The target is an HTH hxlR-type domain-containing protein.

Target sequence: MYENEFDATMQLIRGKWKIRLIYELDSNPHSRFNNLQRNLKTITHKILAEQIQQMIDDNLVERHDFHEQPLHVEYNLTKKGKSLVPVVDVICDWGLENIDHLKLRETLCN

Starting antibody Fv, numbered sequentially along each chain: VH: EVQLVESGGGLVQPKGSLKLSCAASGFTSDYTRENWVRQAPGKGLEWVARITVFLNGAVTYYADSVKDRFTISRDDSQSMLYLQMNNLKTEDTAMYYCVRRRFQYWGQGTSVTVSS VL: DIQMTQSPASLSASVGETVTITCRASGNILNGLAWFQQKQGKSPQLLVYNANNLKDGVPSRFSGSGSGTQYSLKINSLQPEDFGSYYCQHLLKPPYTFGGGTKLEIK

Computed backbone of the complex, before any changes:
Amino acid sequence: MYENEFDATMQLIRGKWKIRLIYELDSNPHSRFNNLQRNLKTITHKILAEQIQQMIDDNLVERHDFHEQPLHVEYNLTKKGKSLVPVVDVICDWGLENIDHLKLRETLCN
Amino acid sequence: EVQLVESGGGLVQPKGSLKLSCAASGFTSDYTRENWVRQAPGKGLEWVARITVFLNGAVTYYADSVKDRFTISRDDSQSMLYLQMNNLKTEDTAMYYCVRRRFQYWGQGTSVTVSS
Amino acid sequence: DIQMTQSPASLSASVGETVTITCRASGNILNGLAWFQQKQGKSPQLLVYNANNLKDGVPSRFSGSGSGTQYSLKINSLQPEDFGSYYCQHLLKPPYTFGGGTKLEIK
């Protein structure tokens, strides 16, 4: 039970990695685990596995196992996950307009 | 899937006007960052303009070479991006591409020739 | 405004060789750098974003590197399909300027 819509939404996307994962998966559908880890650069294997599993449990990410040798598993946003992309875009656009780029280590929004 | 299709290019005399269109399909978001990029014949790529739509309005940006002559705009109800080009010059002759976020989605381009 | 200086302007190489293309930005672009491939008569295609992130579907023989003002695209073991033009672009803030391009030709 959530207090309200803000609370419910924030629990889906809060933290260092979930918004970045939505943005990354929207840009690279059918991503493999190691590719995601490399592209997020500093995330550990353990943390990425935990973040992905939480997003699967929240119906934001789907996992597709192709049952091949060697192992072939891909990740995509679900329809619900894709519906958050406009929200992530607004966060990016607000940051681009209001945050001094000199205070950033990287620019990720384009 | 996702598709961008430009139209509206053609031959126009200097100081004339032309309006380019870009139709988008297969995208799920109304809040995207959209750009125009051009390429003169045998030359490199040149960024032209960008529009970003917030809930409280649109923000536009232009290359100095086209500022005050070109206007980027958008019609969300039709999933259309536009580039209104006024006071055209021969140096505006190029292939014009519409391009979406992270510059990962490109149309096939529409050709503009500005010649007497 | 940030200027992008790309070198070399043209490059001849044989299949199987390794080549490197470089871009220098006139100011720090915070890893906001993309690389594009353009084949004759086609639209550009994104290869690398955020300096070293490979776009899905791009062969692993492509790699990006660099930070600050200095960036490179490396192509290992060139294949026939790799010949064409390459462009860098910074994505820090408008104007989002491109490098001058590199034409990669078969030797």

Every structure, gain, loss and neutral effect described here was computed rather than measured.

The first candidate made the edit heavy-chain p.Arg101Ser in the starting design, which served as the template, and the modelled interaction got weaker. This CDR-H3 arginine had rested against target Tyr23 and formed salt bridges with target Asp26 and Asp89. Serine, short and uncharged, kept no lasting contact, and neighbouring heavy-chain Arg102 lost its salt bridge to target Glu24. New light-chain hydrogen bonds apparently could not compensate.

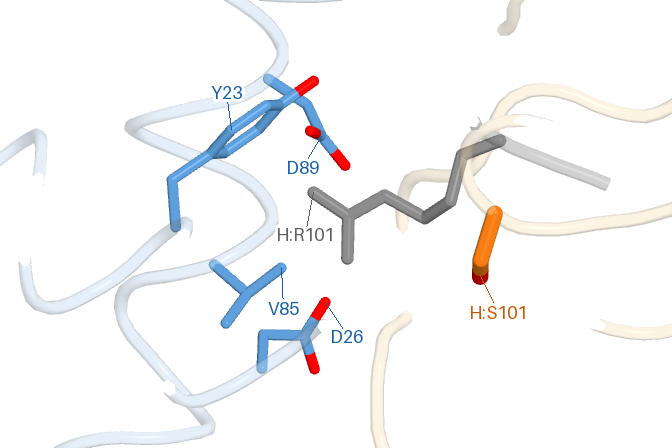
Heavy-chain p.Arg101Ser, with the old side chain in gray, the new one in orange, and target Tyr23, Asp26, Val85 and Asp89 in blue. These views use one predicted model apiece and draw its polar contacts as dashes; only those that persist from model to model count as bonds in the text.

Combining heavy-chain p.Arg33His, p.Val59Asn and p.Arg101Glu gave a candidate far less likely to bind, by the model. No reliable binding arrangement emerged, leaving only the old contacts to go on. Heavy-chain Arg33 had paired with target Asp89 and Asp93, while heavy-chain Val59 had merely grazed target Glu97. Removing arginines and bringing a carboxylate to an acidic surface probably replaced attraction with repulsion, though no single edit can be blamed.

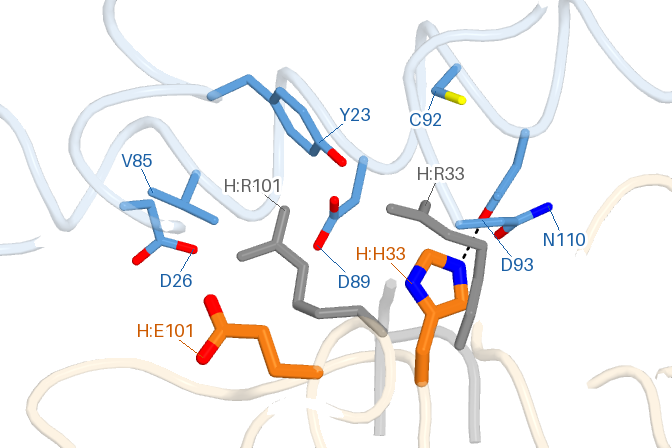
Heavy-chain p.Arg33His and p.Arg101Glu near target Tyr23, Asp26, Asp89 and Asp93.

With light-chain p.Gly32Ser, in CDR-L1, the antibody was predicted to bind much more weakly. Glycine and serine alike only brushed target Thr107, so the local contacts do not explain the result. The losses lay elsewhere: heavy-chain Thr52 with target Asp93, heavy-chain Tyr61 with target Glu97, and heavy-chain Arg101 with target Asp89. Glycine may have permitted a loop shape that seated the whole Fv.

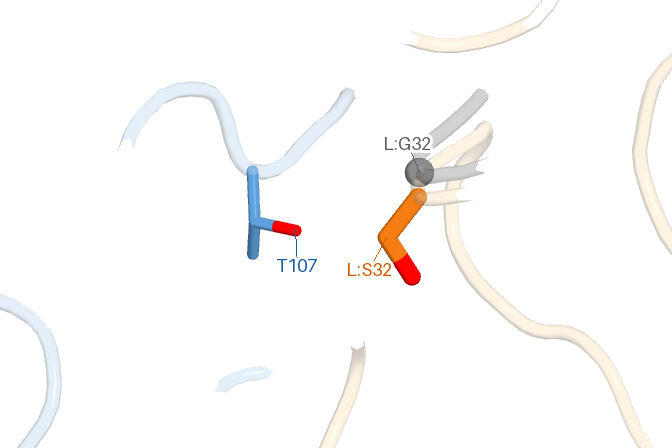
Light-chain p.Gly32Ser beside target Thr107.

Heavy-chain p.Arg101Phe was predicted to be deleterious. The ring made only marginal contact with target Asp89 and did not inherit arginine's packing against target Tyr23. Heavy-chain Tyr31 picked up contacts with target Asp89 and Asp93, but heavy-chain Arg102 again lost its bridge to target Glu24. Together with the serine result, this suggested that the position needed positive charge and that bulk was no substitute.

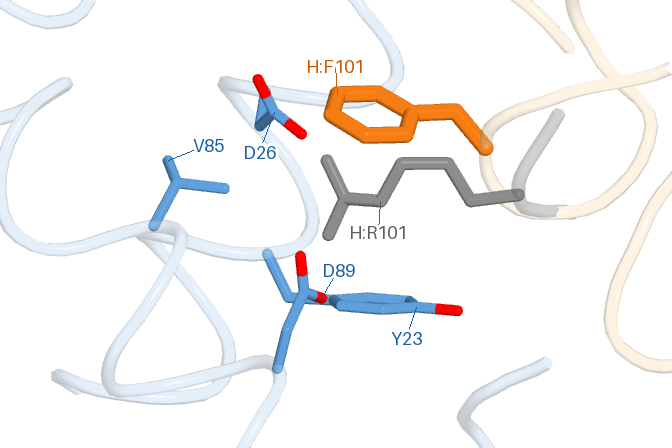
Heavy-chain p.Arg101Phe with target Tyr23, Asp26, Val85 and Asp89.

In CDR-L2, light-chain p.Asn52Arg left the modelled interaction about the same, and the template was retained. Asparagine had hydrogen-bonded to target Lys41, whereas arginine lay against that lysine, bringing like charges close. The added packing may have roughly offset the repulsion and the missing bond.

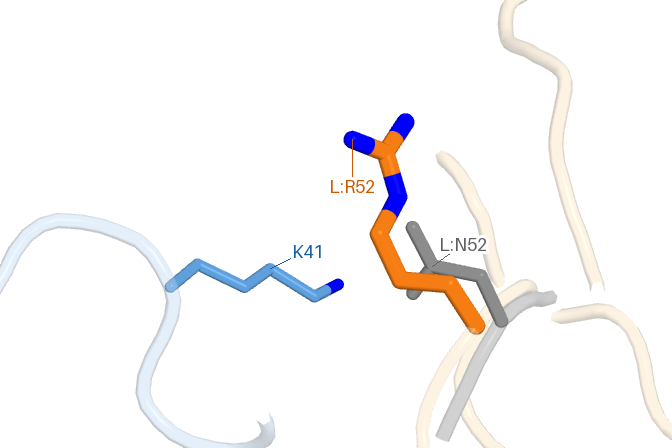
Light-chain p.Asn52Arg next to target Lys41.

A candidate carrying heavy-chain p.Thr28Val and p.Thr52Ala with light-chain p.Leu30Pro was predicted to bind more weakly. Light-chain Leu30 had nestled against target His101 and the loop from Leu104 to Thr107, sharing a backbone-to-backbone hydrogen bond with Thr107. Proline, which restricts the backbone and has no amide hydrogen, only skimmed that loop. Heavy-chain Ala52 also gave up threonine's contact with target Asp93, while heavy-chain Val28 met target Lys82. Either loss could have contributed.

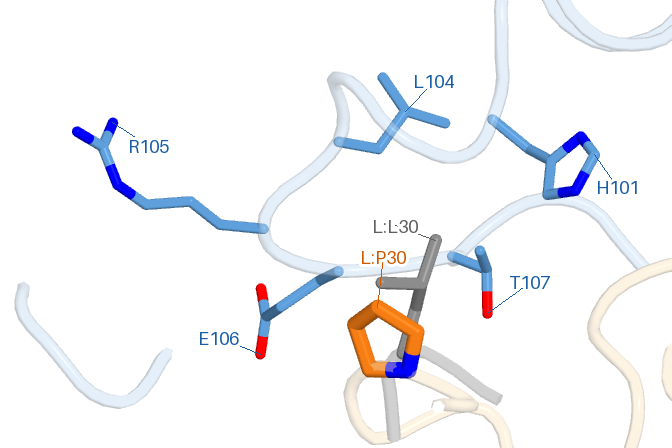
Light-chain p.Leu30Pro with target His101 and Leu104 through Thr107.

Next came light-chain p.Leu91His, in CDR-L3, and the modelled interaction got stronger. Leucine had simply leaned on target Asn110. Histidine kept that contact, added packing against target Thr107 and hydrogen-bonded to the backbone of target Cys109. A ring that can both pack and hydrogen-bond plausibly suited the polar groups of the target's C-terminal tail. Elsewhere, heavy-chain Gln104 bonded to the backbone of target Asp26, and light-chain Pro94 reached target Leu96. This candidate became the template.

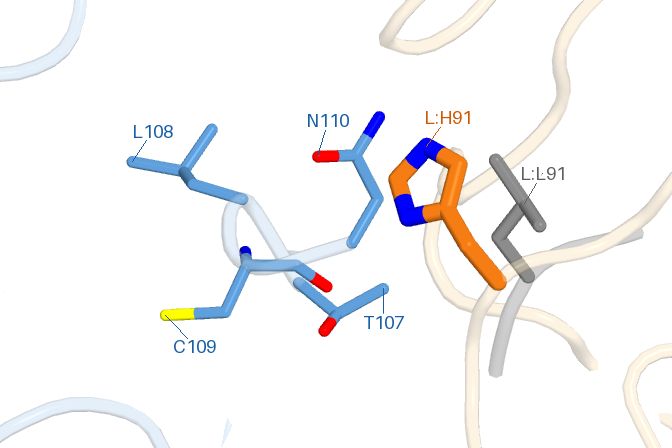
Light-chain p.Leu91His alongside target Thr107, Leu108, Cys109 and Asn110.

Heavy-chain p.Arg102Leu made that template less likely to bind, by the model. Leucine preserved arginine's packing against target Tyr23 and Asn110 but lost both the packing and the hydrogen bond at target Ser27. The recently acquired hydrogen bonds from light-chain His91 and heavy-chain Gln104 disappeared too. A purely hydrophobic side chain seemed to do only part of the job in this polar setting.

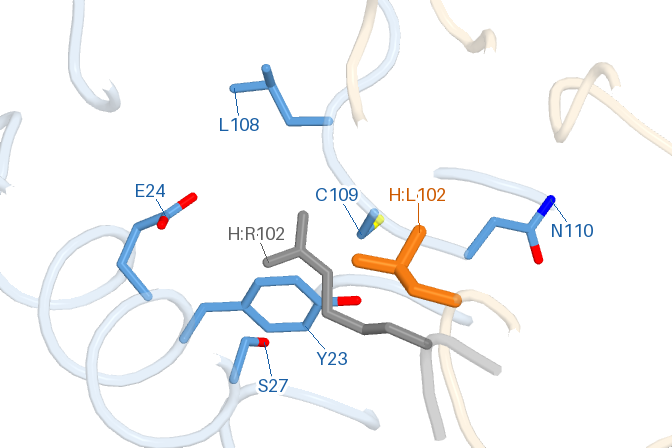
Heavy-chain p.Arg102Leu among target Tyr23, Glu24, Ser27 and Asn110.

When heavy-chain p.Arg101Phe and p.Arg102Leu were joined by light-chain p.Tyr49Ile, predicted binding became far weaker. The antibody could not be placed on the target with confidence. In the template, heavy-chain Arg101 had paired with target Asp26 and Asp89, heavy-chain Arg102 had bonded to target Ser27, and light-chain Tyr49, a framework residue, had bonded to target Glu24 and Asn28. None of the new side chains could supply such polar interactions, which probably explained their combined cost.

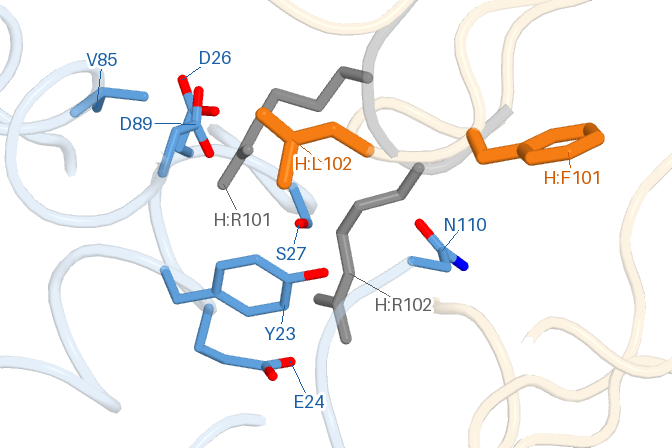
Heavy-chain p.Arg101Phe and p.Arg102Leu with target Tyr23, Asp26, Ser27 and Asp89.

Light-chain p.Asp56Tyr was predicted to be neutral and was not carried forward. This CDR-L2 position bonded to target Asn28 through its own backbone, so the bond survived the swap, as did the packing there. Tyrosine added contact with target His30, while heavy-chain Gln104 lost its bond to target Asp26, perhaps an even trade.

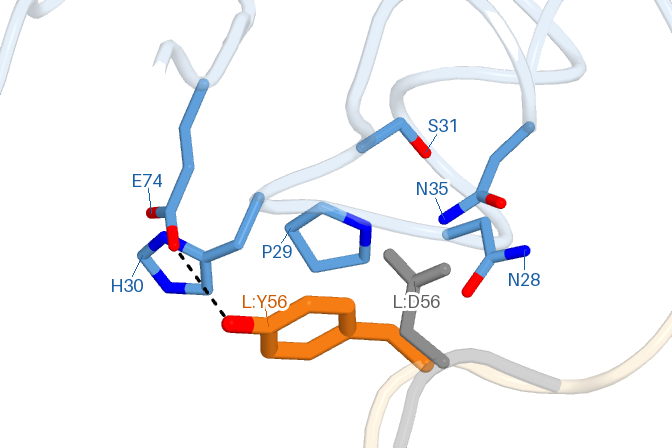
Light-chain p.Asp56Tyr near target Asn28, Pro29, His30 and Ser31.

The next candidate combined heavy-chain p.Gln104Asn with light-chain p.Leu54Tyr and p.Lys55Met, and was predicted to bind more tightly. Light-chain Leu54 had hardly reached the target, but Tyr54 lay against target Arg38 and used its backbone to hydrogen-bond with target Asn28, Asn35 and Asn39. Light-chain Met55 traded lysine's bond to the backbone of target Ser27 for packing against target Asn28. Heavy-chain Asn104 bonded to the target backbone at Ser27 as well as Asp26.

Light-chain Asn52 and Asn53 also gained hydrogen bonds, suggesting that CDR-L2 had settled more closely as a whole, although heavy-chain Arg33, Thr52 and Tyr61 lost contacts. The edits were never tried separately, so the credit belonged to the set, which entered the template.

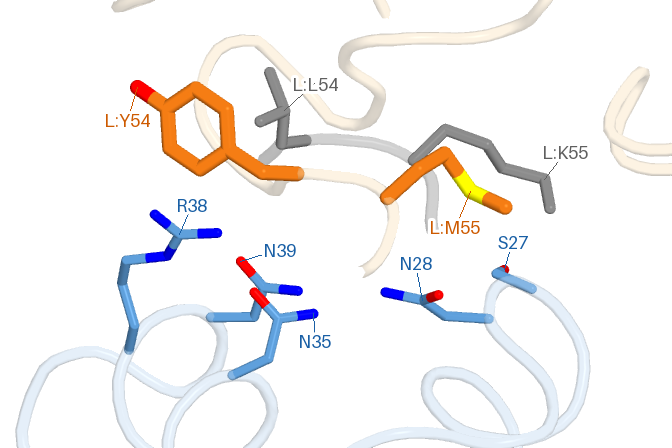
Light-chain p.Leu54Tyr and p.Lys55Met with target Ser27, Asn28, Asn35, Arg38 and Asn39.

Light-chain p.Asn50Ile, at the start of CDR-L2, was predicted to be beneficial. Asparagine had made only glancing contact with target Thr107 and Leu108. Isoleucine fitted against target Tyr23 and Leu108, whose nonpolar surfaces likely suited a branched hydrocarbon better than an amide. Light-chain Asn31 and Asp56 gained packing with target Glu106 and Ser31, respectively, while heavy-chain Arg101 lost its bridge to target Asp26. The edit was kept in the template.

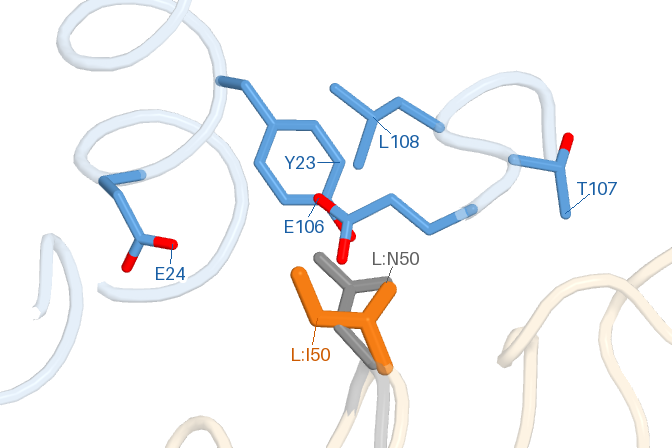
Light-chain p.Asn50Ile with target Tyr23, Glu24, Thr107 and Leu108.

With heavy-chain p.Thr28Glu, in CDR-H1, predicted binding was essentially unchanged, and the template stayed as it was. Threonine had made no persistent contact. Glutamate reached target Lys82 but formed no salt bridge, and this peripheral packing appeared to be worth little.

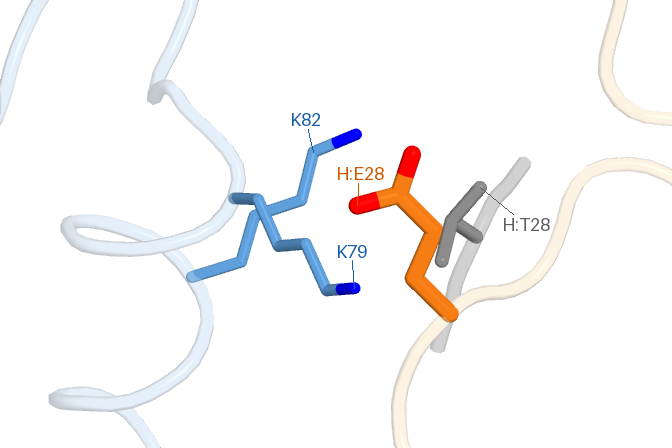
Heavy-chain p.Thr28Glu near target Lys79 and Lys82.

Heavy-chain p.Arg101Gly and p.Arg102Lys, together with light-chain p.Asn53Ser, made the modelled interaction much weaker. Glycine gave up the salt bridge to target Asp89 and a hydrogen bond to the backbone of target Asn110. Serine stayed in contact with target Asn39 but lost asparagine's bonds to target Glu24 and Lys41. The lysine paired with target Asp26 and Asp89, yet moving that pairing to a neighbouring position apparently did not make up for the combined losses.

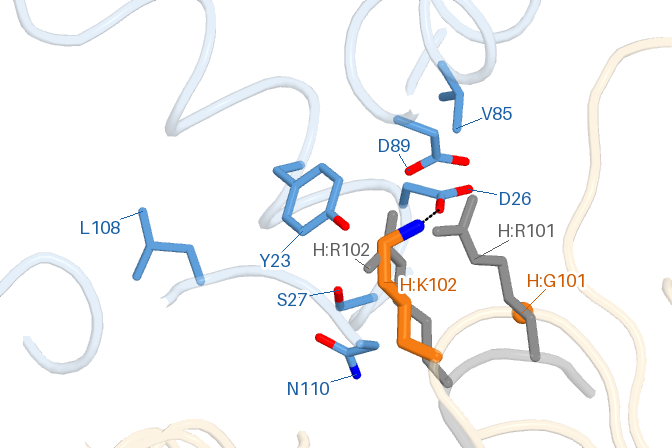
Heavy-chain p.Arg101Gly and p.Arg102Lys among target Tyr23, Asp26, Asp89 and Asn110.

A candidate with heavy-chain p.Thr28Glu and p.Val53Thr plus light-chain p.Asn53Ser was less likely to bind, by the model. This time the glutamate did form a salt bridge with target Lys82, while the threonine, replacing a valine with no stable contact, just grazed target Asp93. The shorter light-chain Ser53 again lacked the bonds to target Glu24 and Lys41. Since the glutamate edit alone had been about neutral, that loss was a plausible cause, though the threonine could not be excluded.

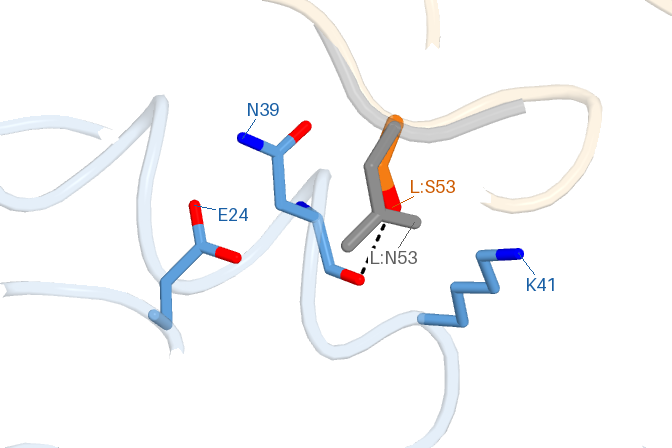
Light-chain p.Asn53Ser with target Glu24, Asn39 and Lys41.

On its own, heavy-chain p.Arg102Lys was predicted to be deleterious. Arginine had packed against target Tyr23, Asp26 and Ser27, with a salt bridge to Asp26 and a hydrogen bond to target Asn110. Lysine kept the bridge and bonded to target Ser27 and the Tyr23 backbone, but lost the Asn110 bond and the packing against Tyr23 and Asp26. Charge alone therefore seemed insufficient, and arginine's broad, flat guanidinium group probably mattered too.

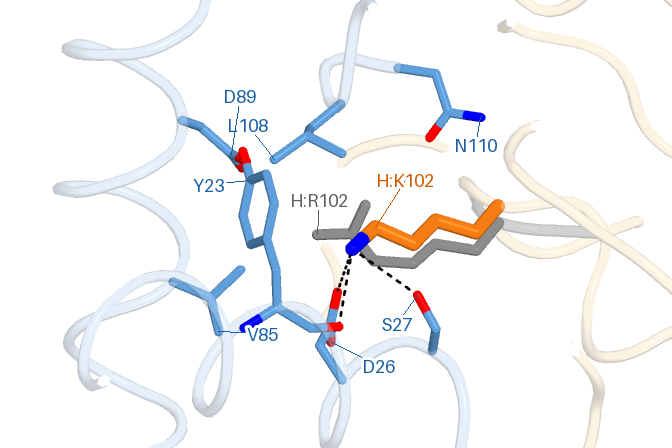
Heavy-chain p.Arg102Lys beside target Tyr23, Asp26, Ser27 and Asn110.

At the same position, heavy-chain p.Arg102Asn gave a candidate predicted to bind more weakly. A hydrogen bond to target Ser27 was all that replaced arginine's packing, salt bridge and bond to target Asn110. Heavy-chain Arg101 regained target Asp26 but lost its own bond to the Asn110 backbone. Asparagine offered polarity but presumably lacked the reach and charge to span the site.

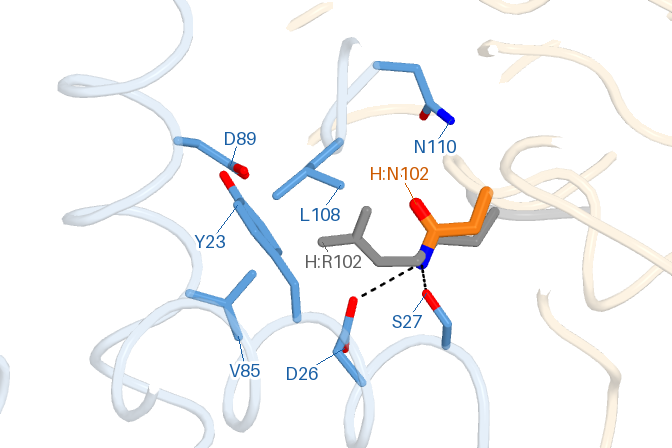
Heavy-chain p.Arg102Asn with target Tyr23, Asp26, Ser27 and Asn110.

The best design overall was the template carrying heavy-chain p.Gln104Asn and light-chain p.Asn50Ile, p.Leu54Tyr, p.Lys55Met and p.Leu91His. It was predicted to bind far more tightly than the starting antibody, with a confidently modelled interface.

Final sequence: VH: EVQLVESGGGLVQPKGSLKLSCAASGFTSDYTRENWVRQAPGKGLEWVARITVFLNGAVTYYADSVKDRFTISRDDSQSMLYLQMNNLKTEDTAMYYCVRRRFNYWGQGTSVTVSS VL: DIQMTQSPASLSASVGETVTITCRASGNILNGLAWFQQKQGKSPQLLVYIANNYMDGVPSRFSGSGSGTQYSLKINSLQPEDFGSYYCQHHLKPPYTFGGGTKLEIK

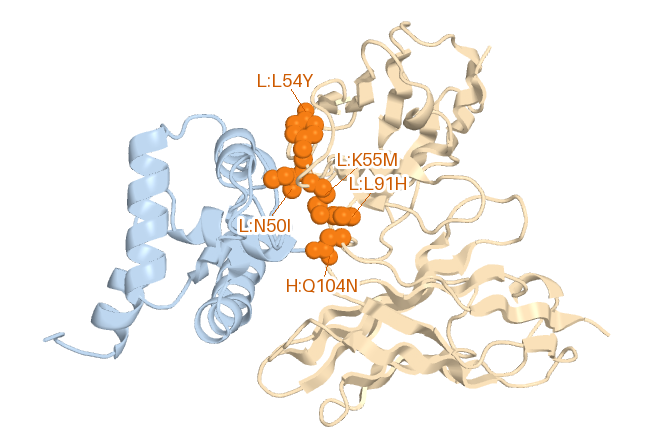
The whole final complex, with the target in pale blue, the antibody in pale orange and side chains that differ from the start as orange spheres.

Against this target, the predictions favored heavy-chain arginines facing the acidic surface: Arg33 at target Asp89 and Asp93, Arg101 at target Asp89, and Arg102 between target Asp26 and Asn110. The evidence was firmest at heavy-chain positions 101 and 102, where every single replacement tried was predicted to be deleterious.

In the light chain, they favored a hydrophobic residue at position 50 against target Tyr23 and Leu108, and a hydrogen-bonding ring at position 91 beside the target's tail. Combined edits gave less direct support for light-chain Leu30 along that tail, light-chain Tyr49 and Asn53 bonding around target Glu24, and light-chain Tyr54 and Met55 with heavy-chain Asn104 along the target stretch from Ser27 to Asn39. Light-chain positions 52 and 56 and heavy-chain position 28 tolerated their single edits without a clear gain. By the model, the changes to avoid were replacing the heavy-chain arginines at 101 and 102, even with lysine at 102, adding a side chain at light-chain Gly32, and stripping several charged or hydrogen-bonding side chains from the interface at once.